# Mutating a minibinder against ferrous iron transport protein A

The target was ferrous iron transport protein A from Micrococcales.

Target sequence: MKDLSRVASRLGKRRVPVAARVPRTLDSVAIGEAGVTVSGFRADVAPEIGRRLGDLGFVVGAPVTVVRRAPFSGPVIVDIAGYEIALRVGEARRIVVSEAR

Starting minibinder: QFLDELKKKPPVTVFKDTEEVFKIQNKVYEVYKESGLSEKQFLEFLKKDPLKAKKLLKNLSDEELIKFYKMQGFDFQ

Co-folded model of the target and the binder:
């Protein structure tokens, strides 16, 4: 088995663990965080669920802002497509986000 | 019926009336503040026994309490 420190040094790159590649989802976005856009849905989201979320405005490239959070780990209030909507944390976890380009 | 409504699982759960969300969540939070329990203990009590939760949370209508359970994602099956 190759020495990981030798491989990393030789390539000038840090090995990225599988866990570090998990996409960022909307439930982890800070209140008021700027430059956040929808980039898709988690891989385990059924196409029907994706269509329903898309109908609500969650489409690739759409800007999204977390406005408020309810107490008790309650719904996240987001600004999407020009209006506010509350999502359960479970729904927010379905929505993958990235920085705007 | 109250218990029957708790068992329904829509494929996507959202709430368009965001002020109602805070109204309901805050009504429950006010009862929690006087309970002497941690948030985790309080929410587990409500999840475990919805009929006792209904008796404790008399400041919520049945409709509001059903919405609170949906907001929390408490599954009943």
């Amino acid at each position: 088995m190759k020495d990981l420190s030798r491989v990393a040094s030789r390539l000038g790159k840090r090995r990225v663990p599988v866990a570090a590649r998990v996409p960022r989802t909307l439930d982890s976005v800070a209140i008021g965080e700027a430059g956040v856009t929808v980039s898709g849905f988690r891989a385990d989201v059924a196409p029907e669920i994706g269509r329903r979320l898309g109908d609500l405005g969650f489409v690739v490239g759409a800007p999204v802002t977390v406005v408020r959070r309810a107490p008790f780990s309650g719904p996240v209030i987001v600004d999407i497509a020009g209006y506010e909507i509350a999502l359960r944390v479970g729904e927010a976890r379905r929505i993958v986000v990235s920085e705007a380009r | 019926q109250f218990l029957d409504e708790l068992k329904k699982k829509p494929p996507v759960t959202v709430f368009k009336d965001t002020e109602e969300v805070f109204k309901i969540q805050n009504k429950v939070y006010e009862v929690y503040k006087e309970s002497g329990l941690s948030e985790k203990q309080f929410l587990e009590f409500l999840k475990k026994d919805p009929l006792k939760a209904k008796k404790l949370l008399k400041n919520l209508s049945d409709e509001e309490l059903i919405k609170f359970y949906k907001m929390q994602g408490f599954d009943f099956q």

All structures and outcomes here were computed rather than measured, and real binding may differ.

## The binder's second helix

The first variant, carrying Asn26Phe, was predicted to bind about as well as the starting design. Asn26, in the binder's second helix, only grazed the target's Pro71, whereas the phenylalanine rested against it. Elsewhere, the binder's Phe68 reached target Phe72, and its Pro11 left target Arg52. An aromatic ring is a natural partner for proline, but this contact brought no net benefit, and the starting design remained the parent.

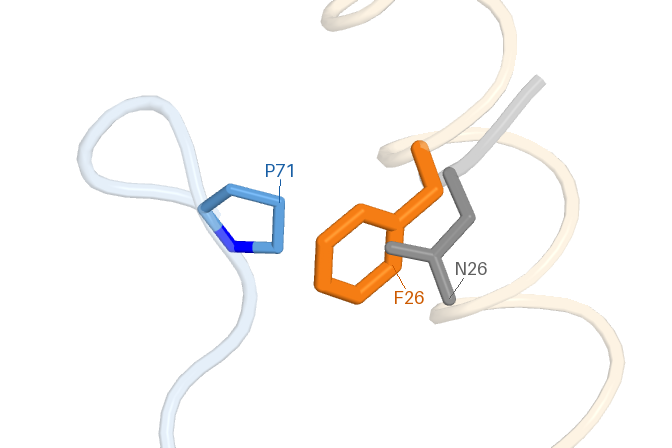
Asn26Phe beside target Pro71, with the old side chain in gray, the new one in orange and the target's residues in blue. The close-ups each come from a single predicted structure, whose polar contacts are dashed; only those that persist from model to model count as bonds in the text.

Next came Thr18Ala, Lys23Glu and Met71Ala together, and the prediction was weaker binding. In the second helix, Ala18 kept the threonine's contacts with the target's Ile77, Glu84 and Ile85 and added Ala86, while position 23 had no lasting contact with either charge. In the fifth helix, Ala71 still met target Pro75. However, the binder's Val14 and Lys16 lost target Ile85, and its Phe15 lost Pro75. Trimming side chains may have loosened the neighboring loop, though no single mutation could be blamed. None was kept.

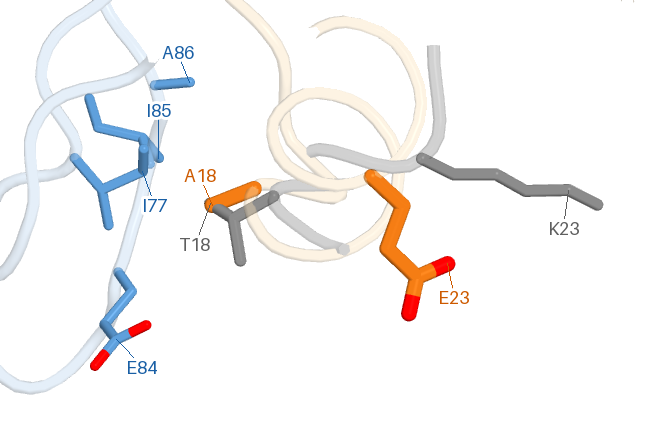
Thr18Ala and Lys23Glu, with target Ile77, Glu84, Ile85 and Ala86.

## The loop along the target's strand

Grafting Val12Leu and Phe15Tyr onto the parent improved its predicted grip. Both lie in the binder loop that runs beside the target's strand at Ala86. Val12 had touched the target's Ile49, Arg52 and Leu53; the longer leucine kept Arg52 and Leu53 and exchanged Ile49 for Glu91. Tyr15 preserved the backbone hydrogen bond and packing with target Ala86 but gave up Pro75.

Binder Phe68 again gained target Phe72, and binder Pro11 lost Arg52, changes already seen without benefit in the first variant. Leucine may have filled the space between the target's helices better, but the two mutations could not be credited separately. This variant became the parent.

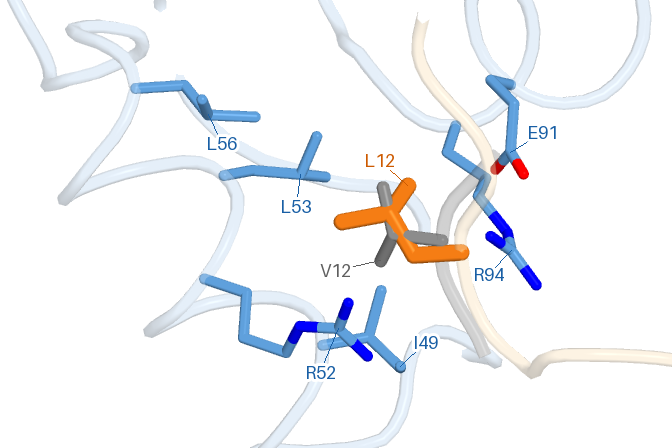
Val12Leu among target Ile49, Arg52, Leu53, Leu56, Glu91 and Arg94.

## The helix face over Ile77 and Pro75

With Phe22Tyr, the binder was predicted to fall short of its new parent. Phe22, in the second helix, lay across the target's Arg68, Arg69, Ala70 and Ile77, and tyrosine kept all but Arg69. Target Ala86 also changed partners, losing its packing with binder Tyr15 and gaining Thr18 and Val21. The added hydroxyl made no evident hydrogen bond to the target, so in this setting it may have shifted the ring without compensation. The parent stood.

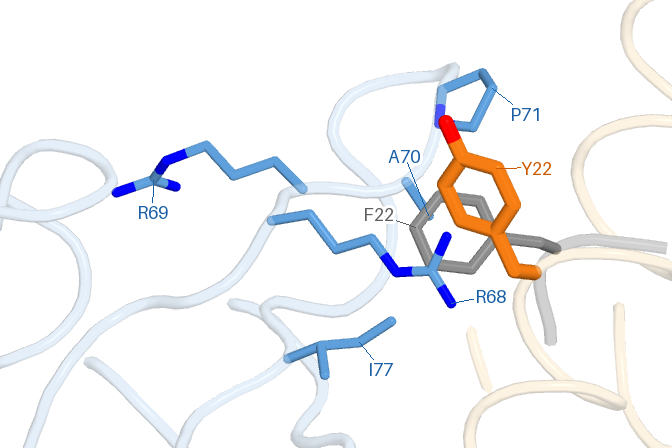
Phe22Tyr with target Arg68, Arg69, Ala70, Pro71 and Ile77.

For Thr18Ala on its own, the computed verdict was also reduced binding. The threonine had spanned the target's Ile77, Glu84 and Ile85, but here alanine reached only Ile77. The binder's Phe22 lost Ile77 and its Tyr15 lost packing with Ala86, although Val21 gained Ala86 and Met71 gained Ala86 and Arg88. Both variants with Ala18 had now fared worse, suggesting that threonine's branched side chain helped seat the helix on the target's strands. Thr18 stayed.

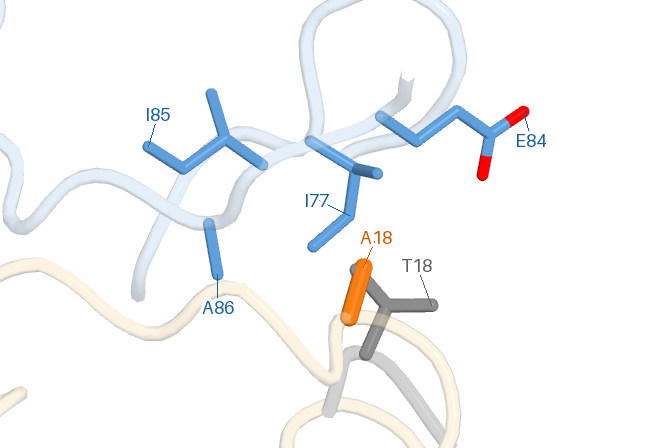
Thr18Ala against target Ile77, Glu84, Ile85 and Ala86.

Introducing Thr13Val and Phe22Tyr together loosened the modelled grip. In the binder's loop, Val13 retained the backbone hydrogen bond to target Glu91 and added contact with Arg88. Tyr22 held only the target's Arg68 and Ala70, losing Arg69 and Ile77. The binder's Thr18, Val21 and Met71 closed on target Ala86 as Tyr15 lost its packing there. Since Phe22Tyr had been unfavorable alone, it was the likelier cause. Neither mutation was retained.

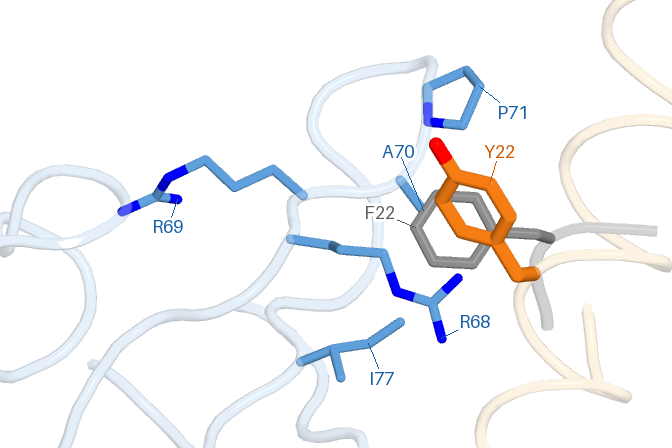
Phe22Tyr, from the double variant, with target Arg68, Arg69, Ala70, Pro71 and Ile77.

A binder carrying Phe22Tyr, Gln25Phe and Gln72Lys was predicted to outperform the parent. Tyr22 again lacked target Arg69. One helical turn along, Phe25 covered the glutamine's partners, target Ala70, Pro71 and Pro75, and extended to Gly74. In the fifth helix, Gln72 had only skimmed the target's Pro71, Phe72 and Gly74, whereas Lys72 lay against Phe72 and hydrogen-bonded to its backbone. The binder also gained a backbone hydrogen bond from Thr13 to target Arg88 and contacts from Lys16 to Tyr83 and Thr18 to Ala86, while Tyr15 lost its Ala86 packing.

A flat, nonpolar ring suits a surface of proline, glycine and alanine, and lysine can reach a backbone carbonyl. One or both probably outweighed any cost of the tyrosine. All three mutations passed into the new parent.

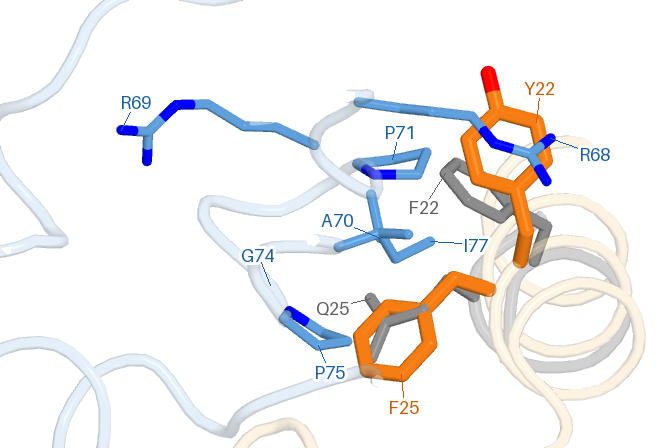
Gln25Phe and Phe22Tyr over target Arg68, Arg69, Ala70, Pro71, Gly74, Pro75 and Ile77.

## The loop beside Arg88 and Glu91

Thr13Val was then tried alone, and the prediction was essentially no change. Valine kept the contact with target Arg88 and the backbone hydrogen bond to Glu91, although the backbone bond to Arg88 dropped out. The two side chains have nearly the same shape, so the threonine hydroxyl appeared dispensable. The parent was unchanged.

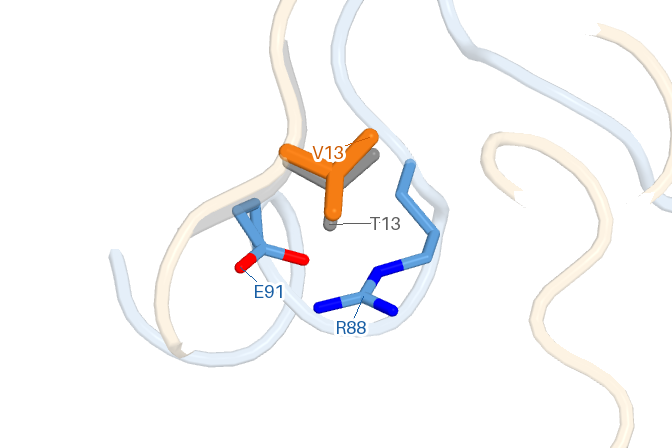
Thr13Val next to target Arg88 and Glu91.

Adding Thr13Val and Lys23Glu to the parent left its expected grip about the same. This time Val13 kept all of the threonine's interactions, including the backbone bond to target Arg88, so valine was evidently compatible with that bond. Neither lysine nor glutamate at binder position 23 engaged the target, which probably explained the indifference to charge. The pair was not carried forward.

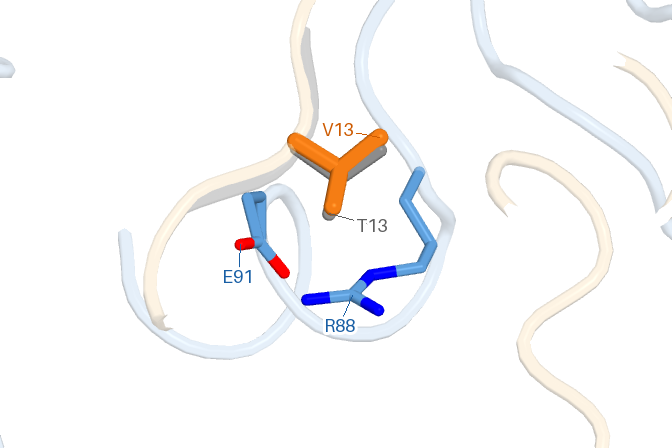
Thr13Val, from the variant with Lys23Glu, beside target Arg88 and Glu91.

## Around Arg68, Phe72 and Ala86

The variant with Glu19Tyr, Glu39Pro and Met71Ser was predicted to bind far less well than the parent. Binder Glu19 had formed a salt bridge with target Arg68, albeit near the like-charged Glu84; tyrosine made no lasting contact. Glu39, in the third helix, had leaned against target Phe72, which proline scarcely reached. Met71 had touched the target's Pro75, Ala86 and Leu87, and serine kept only Pro75.

The binder's loop suffered too, with Leu12 losing target Ile49, Lys16 losing Ile85 and Thr13 losing its backbone bond to Arg88. The broken salt bridge and a proline in a helix were both plausible causes, but neither was isolated. The variant was dropped.

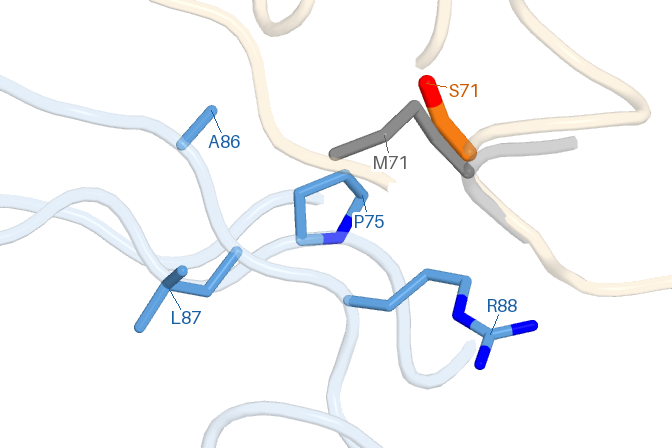
Met71Ser with target Pro75, Ala86, Leu87 and Arg88.

For Lys55Glu, the model indicated no real effect on binding. This position in the binder's fourth helix stayed clear of the target with either residue, so the charge reversal presumably had little to act on. Lys55 remained.

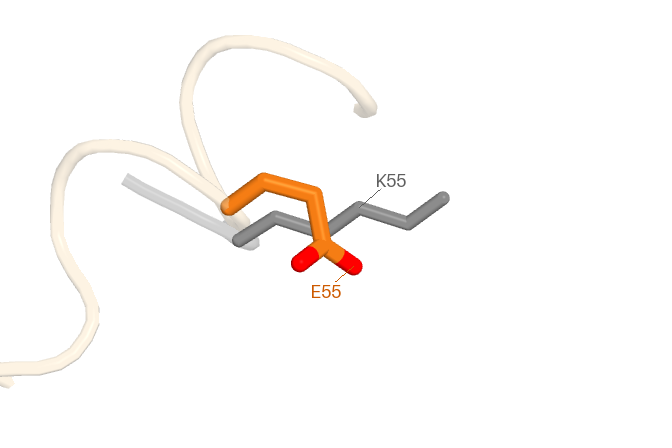
Lys55Glu, with no target residue close enough to be drawn.

Placing Tyr29Arg in the parent likewise left the predicted grip about level. In the binder's second helix, arginine met the target's Pro71 and Phe72 just as tyrosine had, although binder Phe68 lost Phe72. Arginine's long stem and flat guanidinium group can both lie against rings, which may have let it stand in. The parent kept its tyrosine.

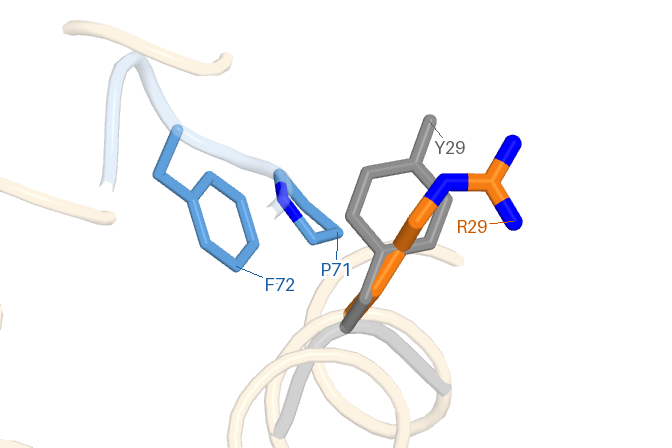
Tyr29Arg against target Pro71 and Phe72.

Carrying Tyr15Phe and Met71Tyr, the binder was expected to underperform the parent. Phe15 kept the backbone bond to target Ala86 and added packing with Ala86 and Arg88. Tyr71 lost the methionine's contacts with Ala86 and Leu87 and only brushed Pro75 and Arg88. New hydrogen bonds joined binder Thr13 to target Glu91 and the backbone of binder Lys70 to Arg88, but binder Pro11 lost Ile49 and its bond to Arg94, and Leu12 lost Glu91. A rigid ring may have fitted poorly at position 71, though the reversion at 15 could also have contributed. Both were discarded.

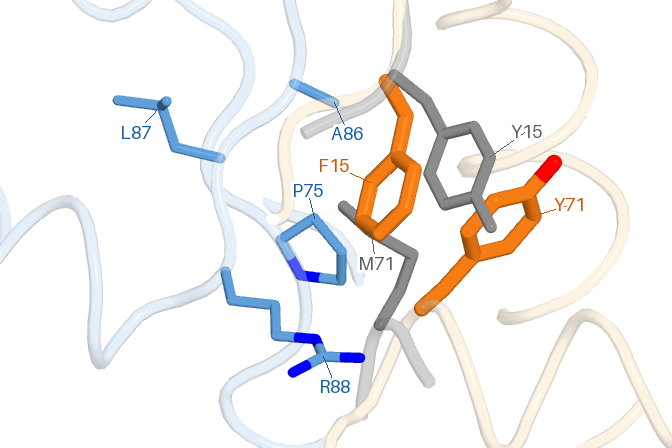
Met71Tyr and Tyr15Phe near target Pro75, Ala86, Leu87 and Arg88.

## The first helix and the Pro75 patch

With Leu6Ile, the prediction was enhanced binding. Neither residue, in the binder's first helix, made a persistent contact with the target, so the contacts did not explain the gain. The variant became the parent.

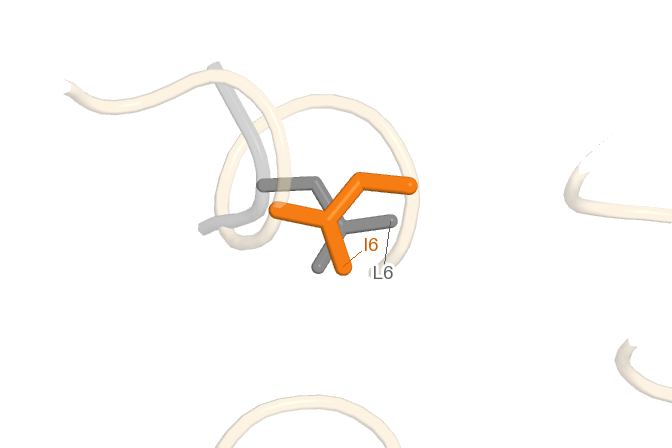
Leu6Ile, with no target residue near enough to be drawn.

Grafting Thr13Val and Phe25Gln onto this parent greatly loosened its predicted grip. Val13 kept its contact with target Arg88 and its bond to Glu91 but lacked the backbone bond to Arg88. Gln25 still touched the target's Ala70, Pro71 and Pro75 but no longer Gly74. Binder Met71 lost target Ala86 and Leu87, while the backbone of binder Lys70 gained a hydrogen bond to Arg88.

Thr13Val had been neutral alone in the previous parent, even with the same bond missing, so suspicion fell mainly on the loss of Phe25. A polar amide was probably a poor substitute for the ring on this nonpolar patch. The parent was retained.

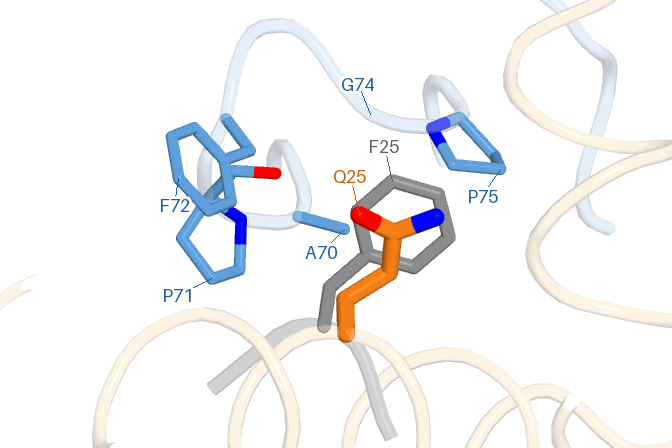
Phe25Gln over target Ala70, Pro71, Phe72, Gly74 and Pro75.

The binder carrying Met71Ala alone was predicted to roughly match the parent. Alanine kept target Pro75 and lost Ala86 and Leu87, while binder Val21 lost Ala86 and Thr13 lost its backbone bond to Arg88. Methionine's reach therefore seemed unnecessary here, suggesting that the earlier poor results with alanine or serine at this position owed more to the accompanying mutations. The parent kept Met71.

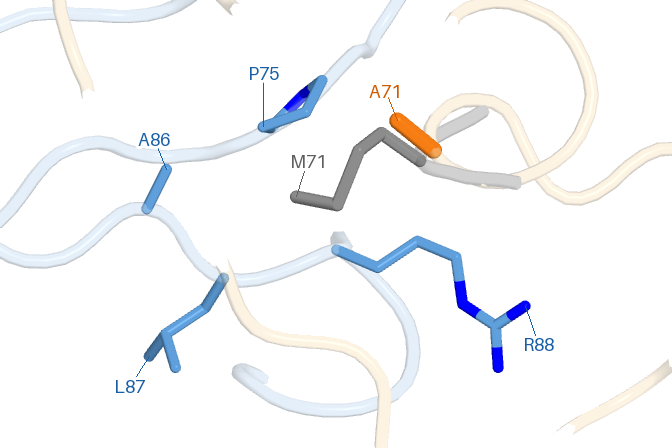
Met71Ala with target Pro75, Ala86, Leu87 and Arg88.

## What the target wants from a binder

The best design carried Leu6Ile, Val12Leu, Phe15Tyr, Phe22Tyr, Gln25Phe and Gln72Lys. It was predicted to bind far better than the starting design, with a confidently modelled interface.

Final sequence: QFLDEIKKKPPLTVYKDTEEVYKIFNKVYEVYKESGLSEKQFLEFLKKDPLKAKKLLKNLSDEELIKFYKMKGFDFQ

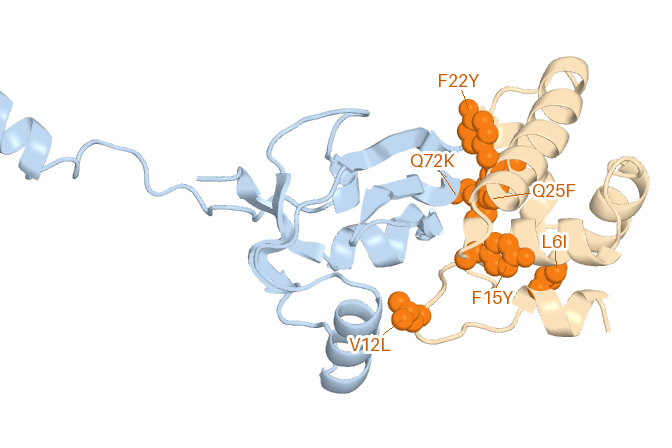
The final complex, with the target in pale blue, the binder in pale orange and the side chains that differ from the start as orange spheres.

The predictions favored a binder loop whose backbone hydrogen-bonded to the target's Ala86, Arg88, Glu91 and Arg94. Aliphatic side chains anchored it, with Leu12 against target Ile49, Arg52 and Leu53, and Val14 against Leu56, Ile85 and Leu87. Tyr15 was favored alongside Leu12, and position 13 accepted threonine or valine.

On the binder's second helix, they favored threonine at 18 over the target's strands and phenylalanine at 25 over Ala70, Pro71, Gly74 and Pro75. Glu19 paired with target Arg68, and an aromatic ring at 22 covered Ile77. The target's Phe72 was surrounded by the binder's Val28, Tyr29, Tyr32, Glu39, Phe42, Leu43, Phe68 and Lys72, most of which were never varied. Isoleucine was preferred at binder position 6 for no visible reason, while the substitutions at 23, 26, 29 and 55, and alanine at 71, made little difference.

The predictions argued against shrinking Thr18, returning Phe25 to glutamine, or introducing Tyr22 without Phe25 and Lys72. Losing the Glu19 salt bridge, proline at 39 and tyrosine at 71 also looked risky, although each was seen only in combination.